The binder covers a patch of β-strands and neighbouring loops on its target, a ubiquitin-like domain-containing protein. The strands present hydrophobic side chains, while the loops supply glycines, prolines, small polar residues and several acidic groups. All the structures and outcomes described here are model predictions, and none comes from an experiment.

Target sequence: MFEEDEFDEDLEDVAEKTPSISAKTPIPPPVVKGKKINLFFMSTIGPGEKKEKLGINTGNRVGDIKTTVGNLFGLNSPDFHLSYGGVTMDEANPLQDYDVGDGDTVLLIPASTAG

Starting design, a helical minibinder of 88 residues: SSARIERLFERLIRILKELEREFPGYRRILRSLYYYVLNTYEFNRRRGRFSRRRLRRAIRTILRIAKRYGIYKIVYERFRDILREANQ

The binder's helix 2 makes most of the starting contacts, running from the target's E49 across M42 and L107 to the turn at G85 and G86 and on to D99. Helix 3 reaches the target's P110 and S112. Each mutant is made from the best design so far, the incumbent, and compared with it. Substitutions carry forward only when a mutant becomes the new incumbent.

## Mutant 1: R31H

The binder's R31, on helix 2, forms a salt bridge with the target's E49. What happens with histidine there?

Prediction: R31H is disfavored by the calculation, and the binder cannot be placed reliably on the target. Histidine is shorter and mostly uncharged, so it is probably a poor partner for the glutamate.

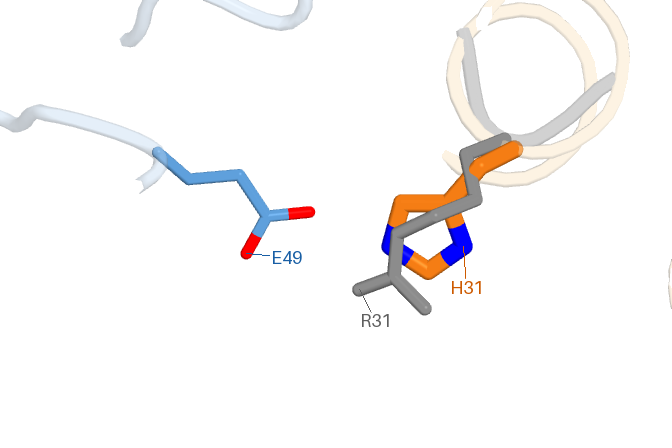
R31H laid onto the incumbent's pose, with the old side chain in gray, the new one in orange and the target's E49 in blue. Dashes in these pictures mark polar contacts in a single prediction; only those that persist from model to model count as bonds in the text.

## Mutant 2: R28E

R28, also on helix 2, only grazes the target's T44, G46 and P47. What does reversing its charge do?

Prediction: The calculation has no real preference, so the incumbent stays. E28 brushes T44 and G46, while binder S32 gains a hydrogen bond to the T44 backbone and binder R68 meets target T113. Position 28 seems too peripheral for its charge to matter much.

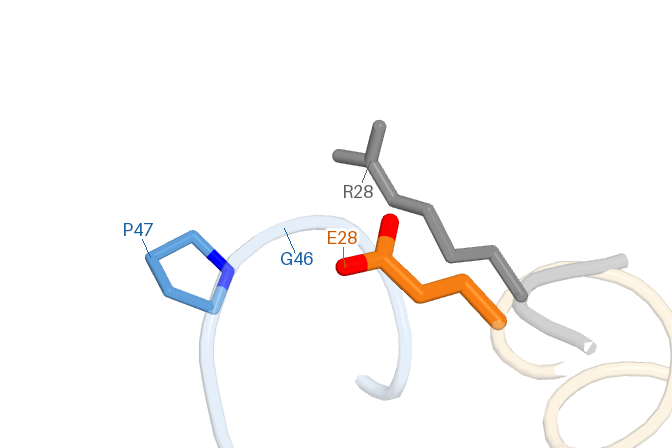
R28E beside the target's G46 and P47.

## Mutant 3: R28E, Y36F and S51T

Y36, on helix 2, rests on the target's G86 and hydrogen-bonds to its backbone. S51 lies in a binder loop with no lasting target contact. How do Y36F and S51T fare together with the peripheral R28E?

Prediction: The trio is favored by the calculation and becomes the incumbent. F36 lies against the target's S83, G86 and I109, E28 stays at the fringe, and T51 makes no stable contact. Binder S32 and R68 gain hydrogen bonds to the backbones of target T44 and T113, respectively, and binder I65 meets S112. Losing the hydroxyl may let the ring settle on the strands, but Y36F is never tested alone and cannot be given the credit.

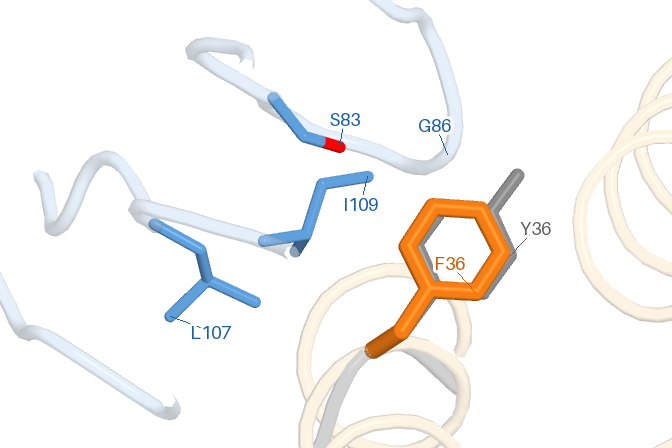
Y36F among the target's S83, G86, L107 and I109.

## Mutant 4: R31F

The binder's R31 still pairs with the target's E49. How does an aromatic ring compare?

Prediction: R31F is strongly disfavored. F31 touches E49 but cannot form a salt bridge, and binder Y35 loses contact with target T44. A nonpolar ring probably offers little to an acidic group.

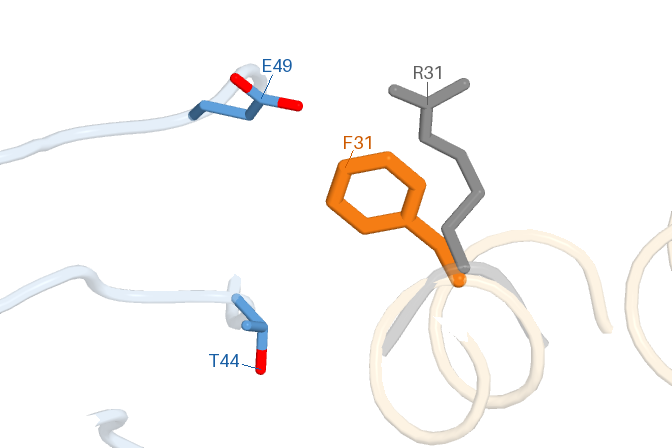
R31F with the target's T44 and E49.

## Mutant 5: F43I

F43, on helix 2, lies against the target's Y84 and G85. What if it becomes isoleucine?

Prediction: The calculation disfavors F43I. I43 touches the same residues, and binder R47 gains a hydrogen bond to Y84, but binder R54 loses its bond to the G85 backbone. A branched side chain may cover this turn less well than a flat ring.

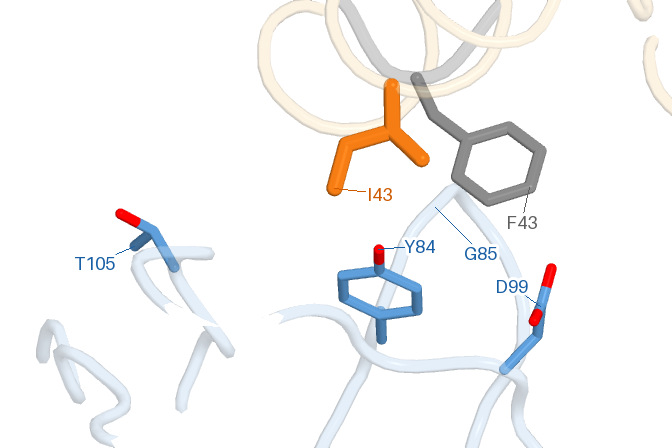
F43I near the target's Y84, G85, D99 and T105.

## Mutant 6: N39L

From the middle of helix 2, N39 hydrogen-bonds to the target backbone at G85 and T105 and leans on L107. What does the similarly sized leucine do here?

Prediction: N39L is heavily disfavored, and no dependable pose emerges. Leucine lacks the amide, so it likely covers polar backbone groups without giving them a partner.

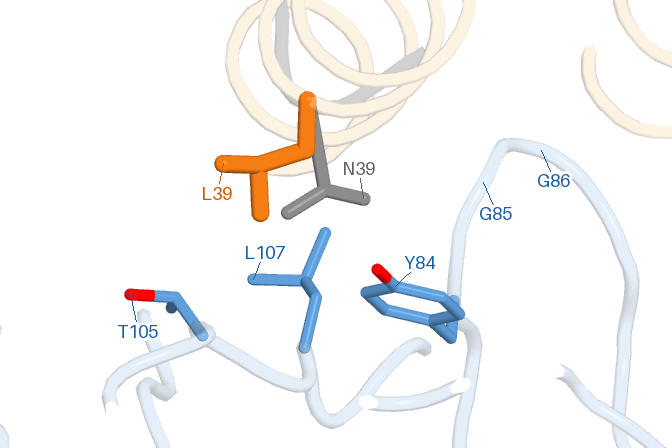
N39L among the target's Y84, G85, G86, T105 and L107.

## Mutant 7: F43N

What if the binder's F43, the ring against target Y84 and G85, becomes a small, polar asparagine?

Prediction: The calculation disfavors F43N by a wide margin and leaves the binder's placement uncertain. The penalty exceeds that for isoleucine, which suggests that hydrophobic bulk matters here.

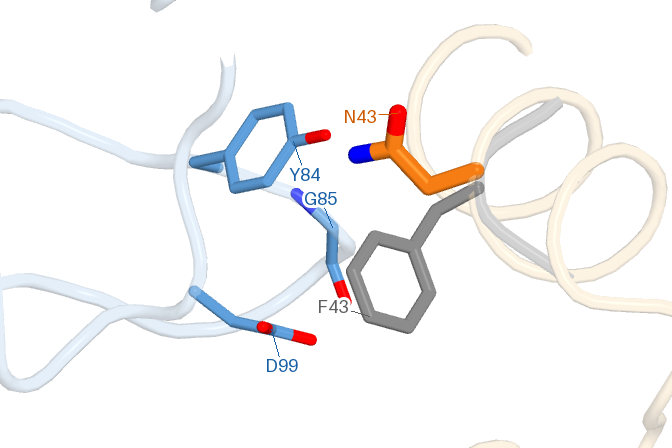
F43N laid onto the incumbent's pose, near the target's Y84, G85 and D99.

## Mutant 8: I65V

I65, on helix 3, touches the target's S112. What comes of trimming one carbon to make valine?

Prediction: I65V is strongly disfavored. V65 contacts target P110 instead, and the salt bridge between binder R31 and target E49 disappears. The smaller side chain may alter how the helices sit, though the local contacts hardly explain so large an effect.

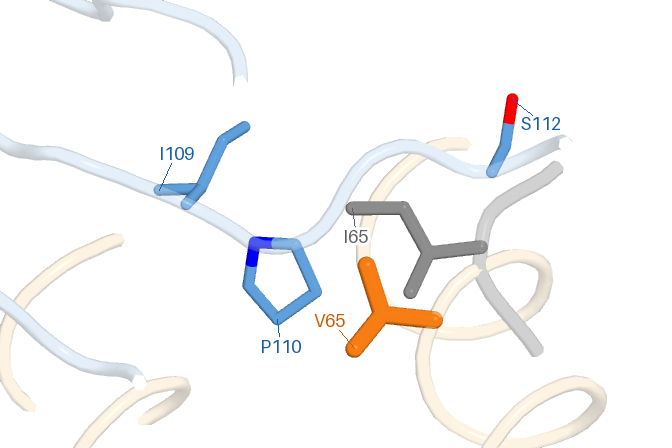
I65V beside the target's I109, P110 and S112.

## Mutant 9: F43R

The binder's F43 covers target Y84 and G85, with the acidic D99 nearby. How does arginine fare?

Prediction: F43R is sharply disfavored, with no trustworthy pose. As with asparagine, a polar group appears to be a poor replacement for the ring, even with an opposite charge close by.

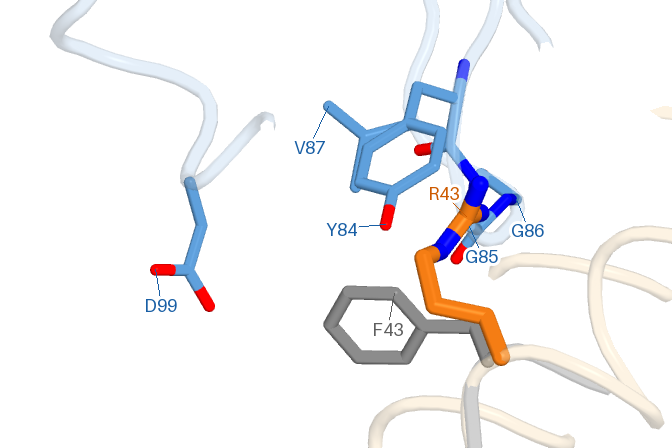
F43R laid onto the incumbent's pose, near the target's Y84, G85, G86, V87 and D99.

## Mutant 10: S32G

S32, on helix 2, hydrogen-bonds to the side chain and backbone of target T44 and nestles against T44 and P110. What happens when glycine removes its side chain?

Prediction: S32G is favored by the calculation and joins the incumbent. G32 only skims T44. On helix 3, R64 now meets target S112 and I65 meets P110, while binder I29, Y35 and F36 lose their packing against P110, T44 and S83, respectively. Glycine may give the binder room to reseat itself, although the contacts alone do not explain the gain.

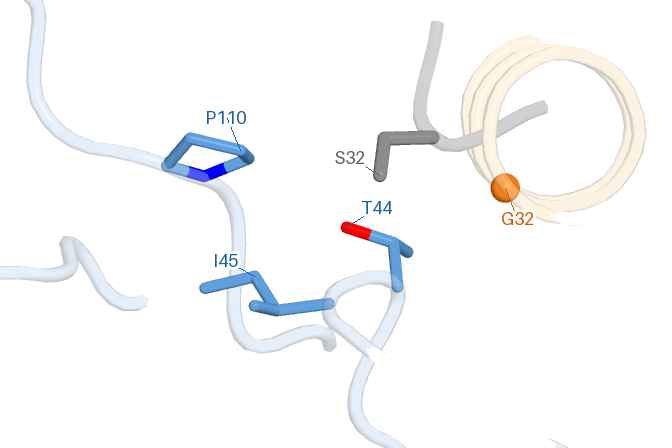
S32G with the target's T44, I45 and P110.

## Mutant 11: N39L

With G32 in place, the binder's N39 still links the backbones of target G85 and T105 and touches L107. How does leucine do in this background?

Prediction: Once more the calculation strongly disfavors N39L and finds no reliable pose. The amide's hydrogen bonds seem to matter in both settings.

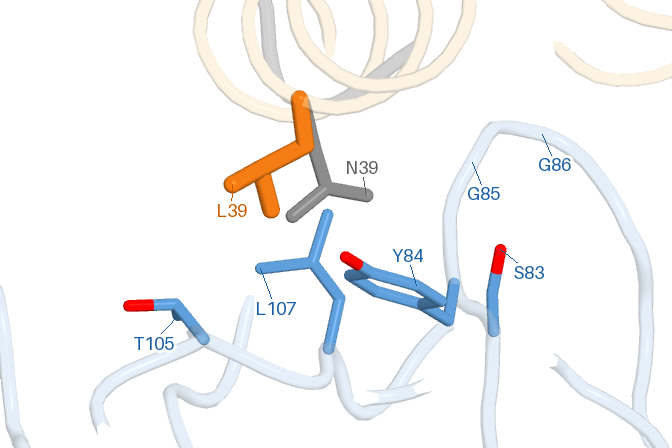
N39L laid onto the incumbent's pose, among the target's S83 to G86, T105 and L107.

## Mutant 12: R57S

R57, on helix 3, makes glancing contact with the target's G86 and V87. What does shortening it to serine do?

Prediction: R57S is disfavored, even though S57 hydrogen-bonds to the G86 backbone. The contacts do not account for this. Arginine may support the helix better, or its charge may suit this acidic target.

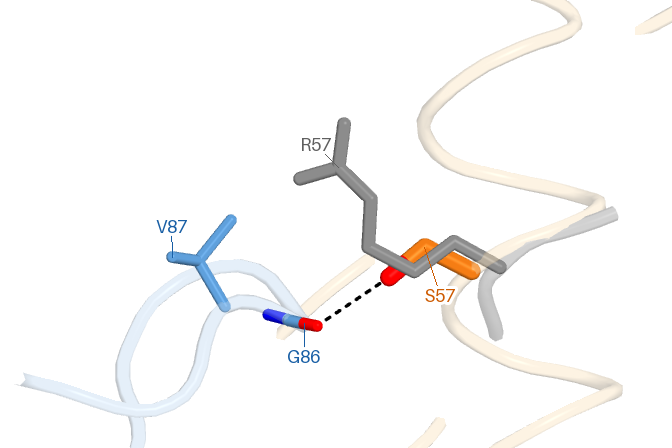
R57S beside the target's G86 and V87.

## Mutant 13: N39F, R68N and Y69F

The binder's N39 bonds to the target backbone at G85 and T105. On helix 3, R68 touches target A114 and Y69 rests on P110. What if N39F, R68N and Y69F are made together?

Prediction: The calculation disfavors the combination, and the pose shifts. F39 lies on target M42, T105 and L107, N68 grazes S112, and F69 spreads along P110 to T113. Binder E28 gains contacts with target I45 and G46, as does I29 with P110, but binder T40 lets go of G85 and G86, and R46 loses its salt bridge to D104. The new packing may not repay the lost polar contacts, though no single substitution can be blamed.

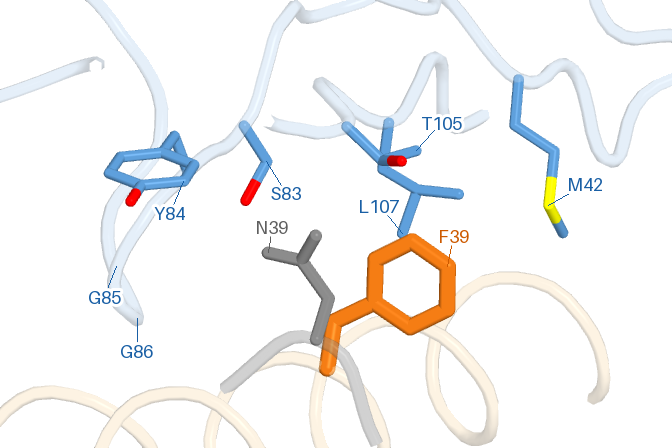
N39F among the target's M42, S83 to G86, T105 and L107.

## Mutant 14: R31S

In this incumbent, R31 makes only faint contact with the target's E49. What happens if it becomes serine?

Prediction: R31S is heavily disfavored, and the pose is uncertain. So faint a contact does not explain the drop, but the histidine and phenylalanine results also suggest that a long, positive side chain belongs near E49.

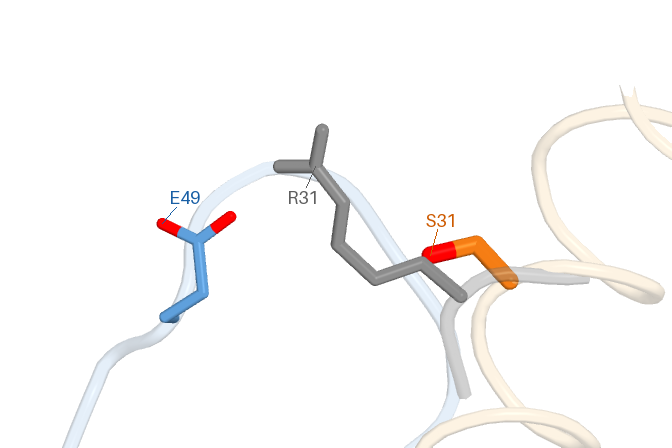
R31S near the target's E49.

## Mutant 15: R68Q

The binder's R68 rests against A114, near the end of the target chain. How does glutamine compare?

Prediction: The calculation favors R68Q, and this mutant becomes the incumbent. Q68 hydrogen-bonds to the backbone of target A111, while binder R64 loses its packing against S112. A neutral amide of this length probably suits the exposed backbone of an uncharged loop.

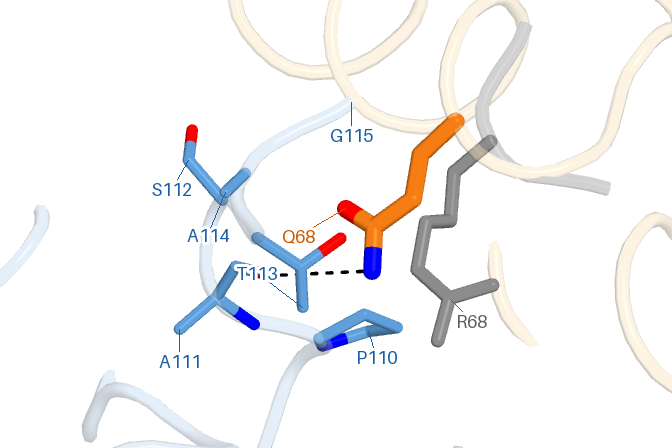
R68Q alongside the target's P110 to G115.

## Mutant 16: F9M

F9 sits on helix 1 and has no persistent contact with the target. What does methionine do there?

Prediction: F9M is disfavored by the calculation. M9 also stays off the target, although binder R54, R57 and R64 gain contacts with target G85, V87 and S112, respectively. These gains do not explain the outcome, which may reflect poorer packing within the binder.

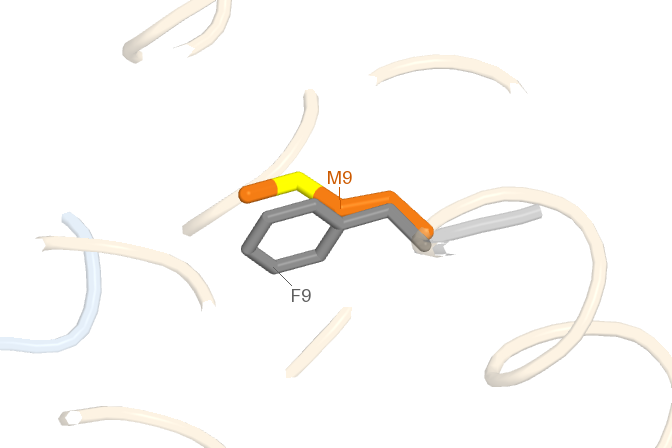
F9M, with no target residue close enough to be drawn.

## Mutant 17: Y35L

Y35, on helix 2, lies against the target's M42 and E49 and hydrogen-bonds to E49. What changes with leucine?

Prediction: Y35L is neither favored nor disfavored, and it is not kept. L35 retains the M42 contact, and binder R64 gains a hydrogen bond to target S112. Covering the methionine may be this position's main job.

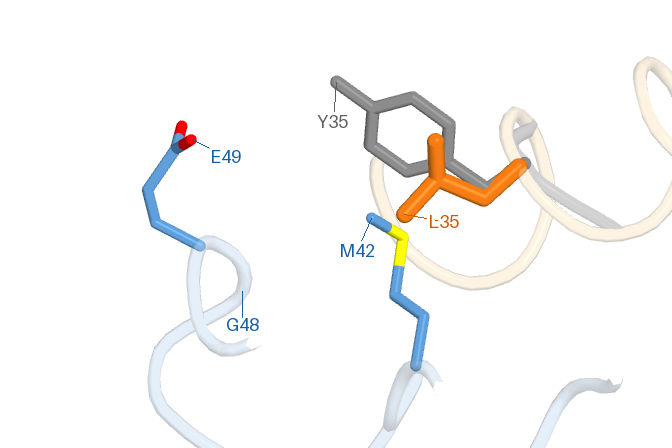
Y35L with the target's M42, G48 and E49.

## Mutant 18: F79L

F79, on helix 4, makes no lasting target contact. What if it becomes leucine?

Prediction: The calculation rates the two designs about equally, so F79 stays. L79 does not engage the target either, and the fold presumably accepts the smaller hydrophobic residue.

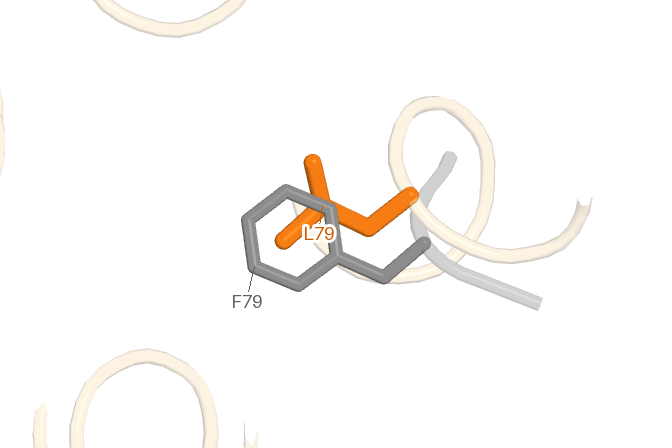
F79L, with no target residue near enough to show.

## Mutant 19: I29W

I29, on helix 2, just brushes the target's P110. How does the much larger tryptophan fare?

Prediction: I29W is disfavored. W29 finds no stable contact with the target, so its bulk apparently adds nothing to the interface and may disturb the binder's own packing.

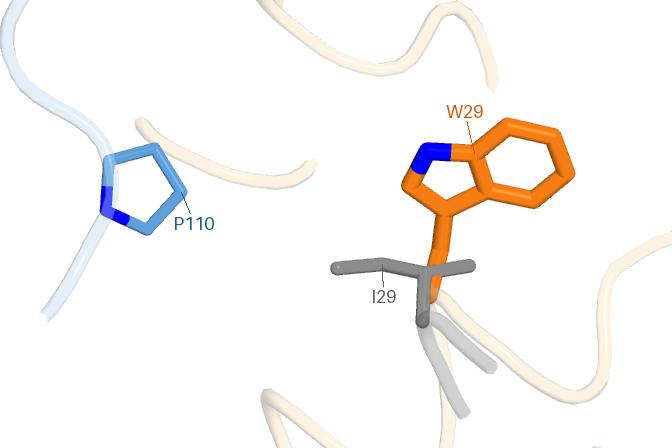
I29W near the target's P110.

## What this target wants from a binder

The best design overall is mutant 15, which carries R28E, S32G, Y36F, S51T and R68Q. The calculation strongly favors it over the start and predicts its interface with confidence.

Final sequence: SSARIERLFERLIRILKELEREFPGYREILRGLYYFVLNTYEFNRRRGRFTRRRLRRAIRTILRIAKQYGIYKIVYERFRDILREANQ

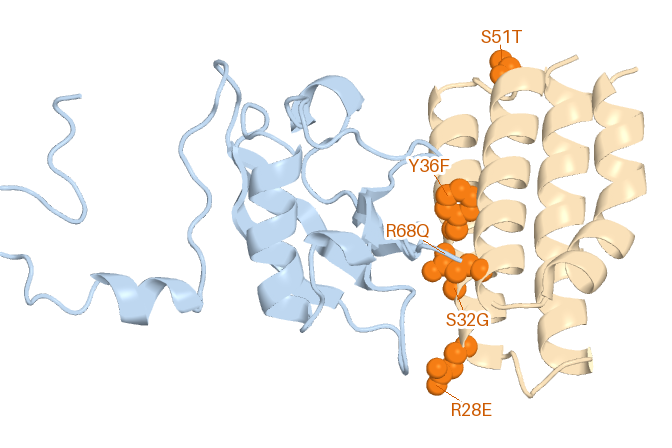
The final complex, with the target in pale blue, the binder in pale orange and the side chains that differ from the start as orange spheres.

The predictions favor an interface carried by helix 2, with a long, positive R31 near the target's E49, the N39 amide bonded to the backbone at G85 and T105, and a flat, hydrophobic F43 against Y84 and G85. Glycine is preferred to serine at binder position 32, and either tyrosine or leucine at 35 can cover target M42. Binder F36 and T40 contact the target's glycine turn and R47 pairs with D99, though their separate contributions are untested.

On helix 3, the predictions favor isoleucine at 65, against the target's I109 and P110, and glutamine at 68, reaching the A111 backbone. They argue against removing the charge at binder position 31, putting a hydrophobic residue at 39 or a polar one at 43, shortening 57 or 65, and placing tryptophan at 29. Even away from the interface, they prefer phenylalanine to methionine at position 9.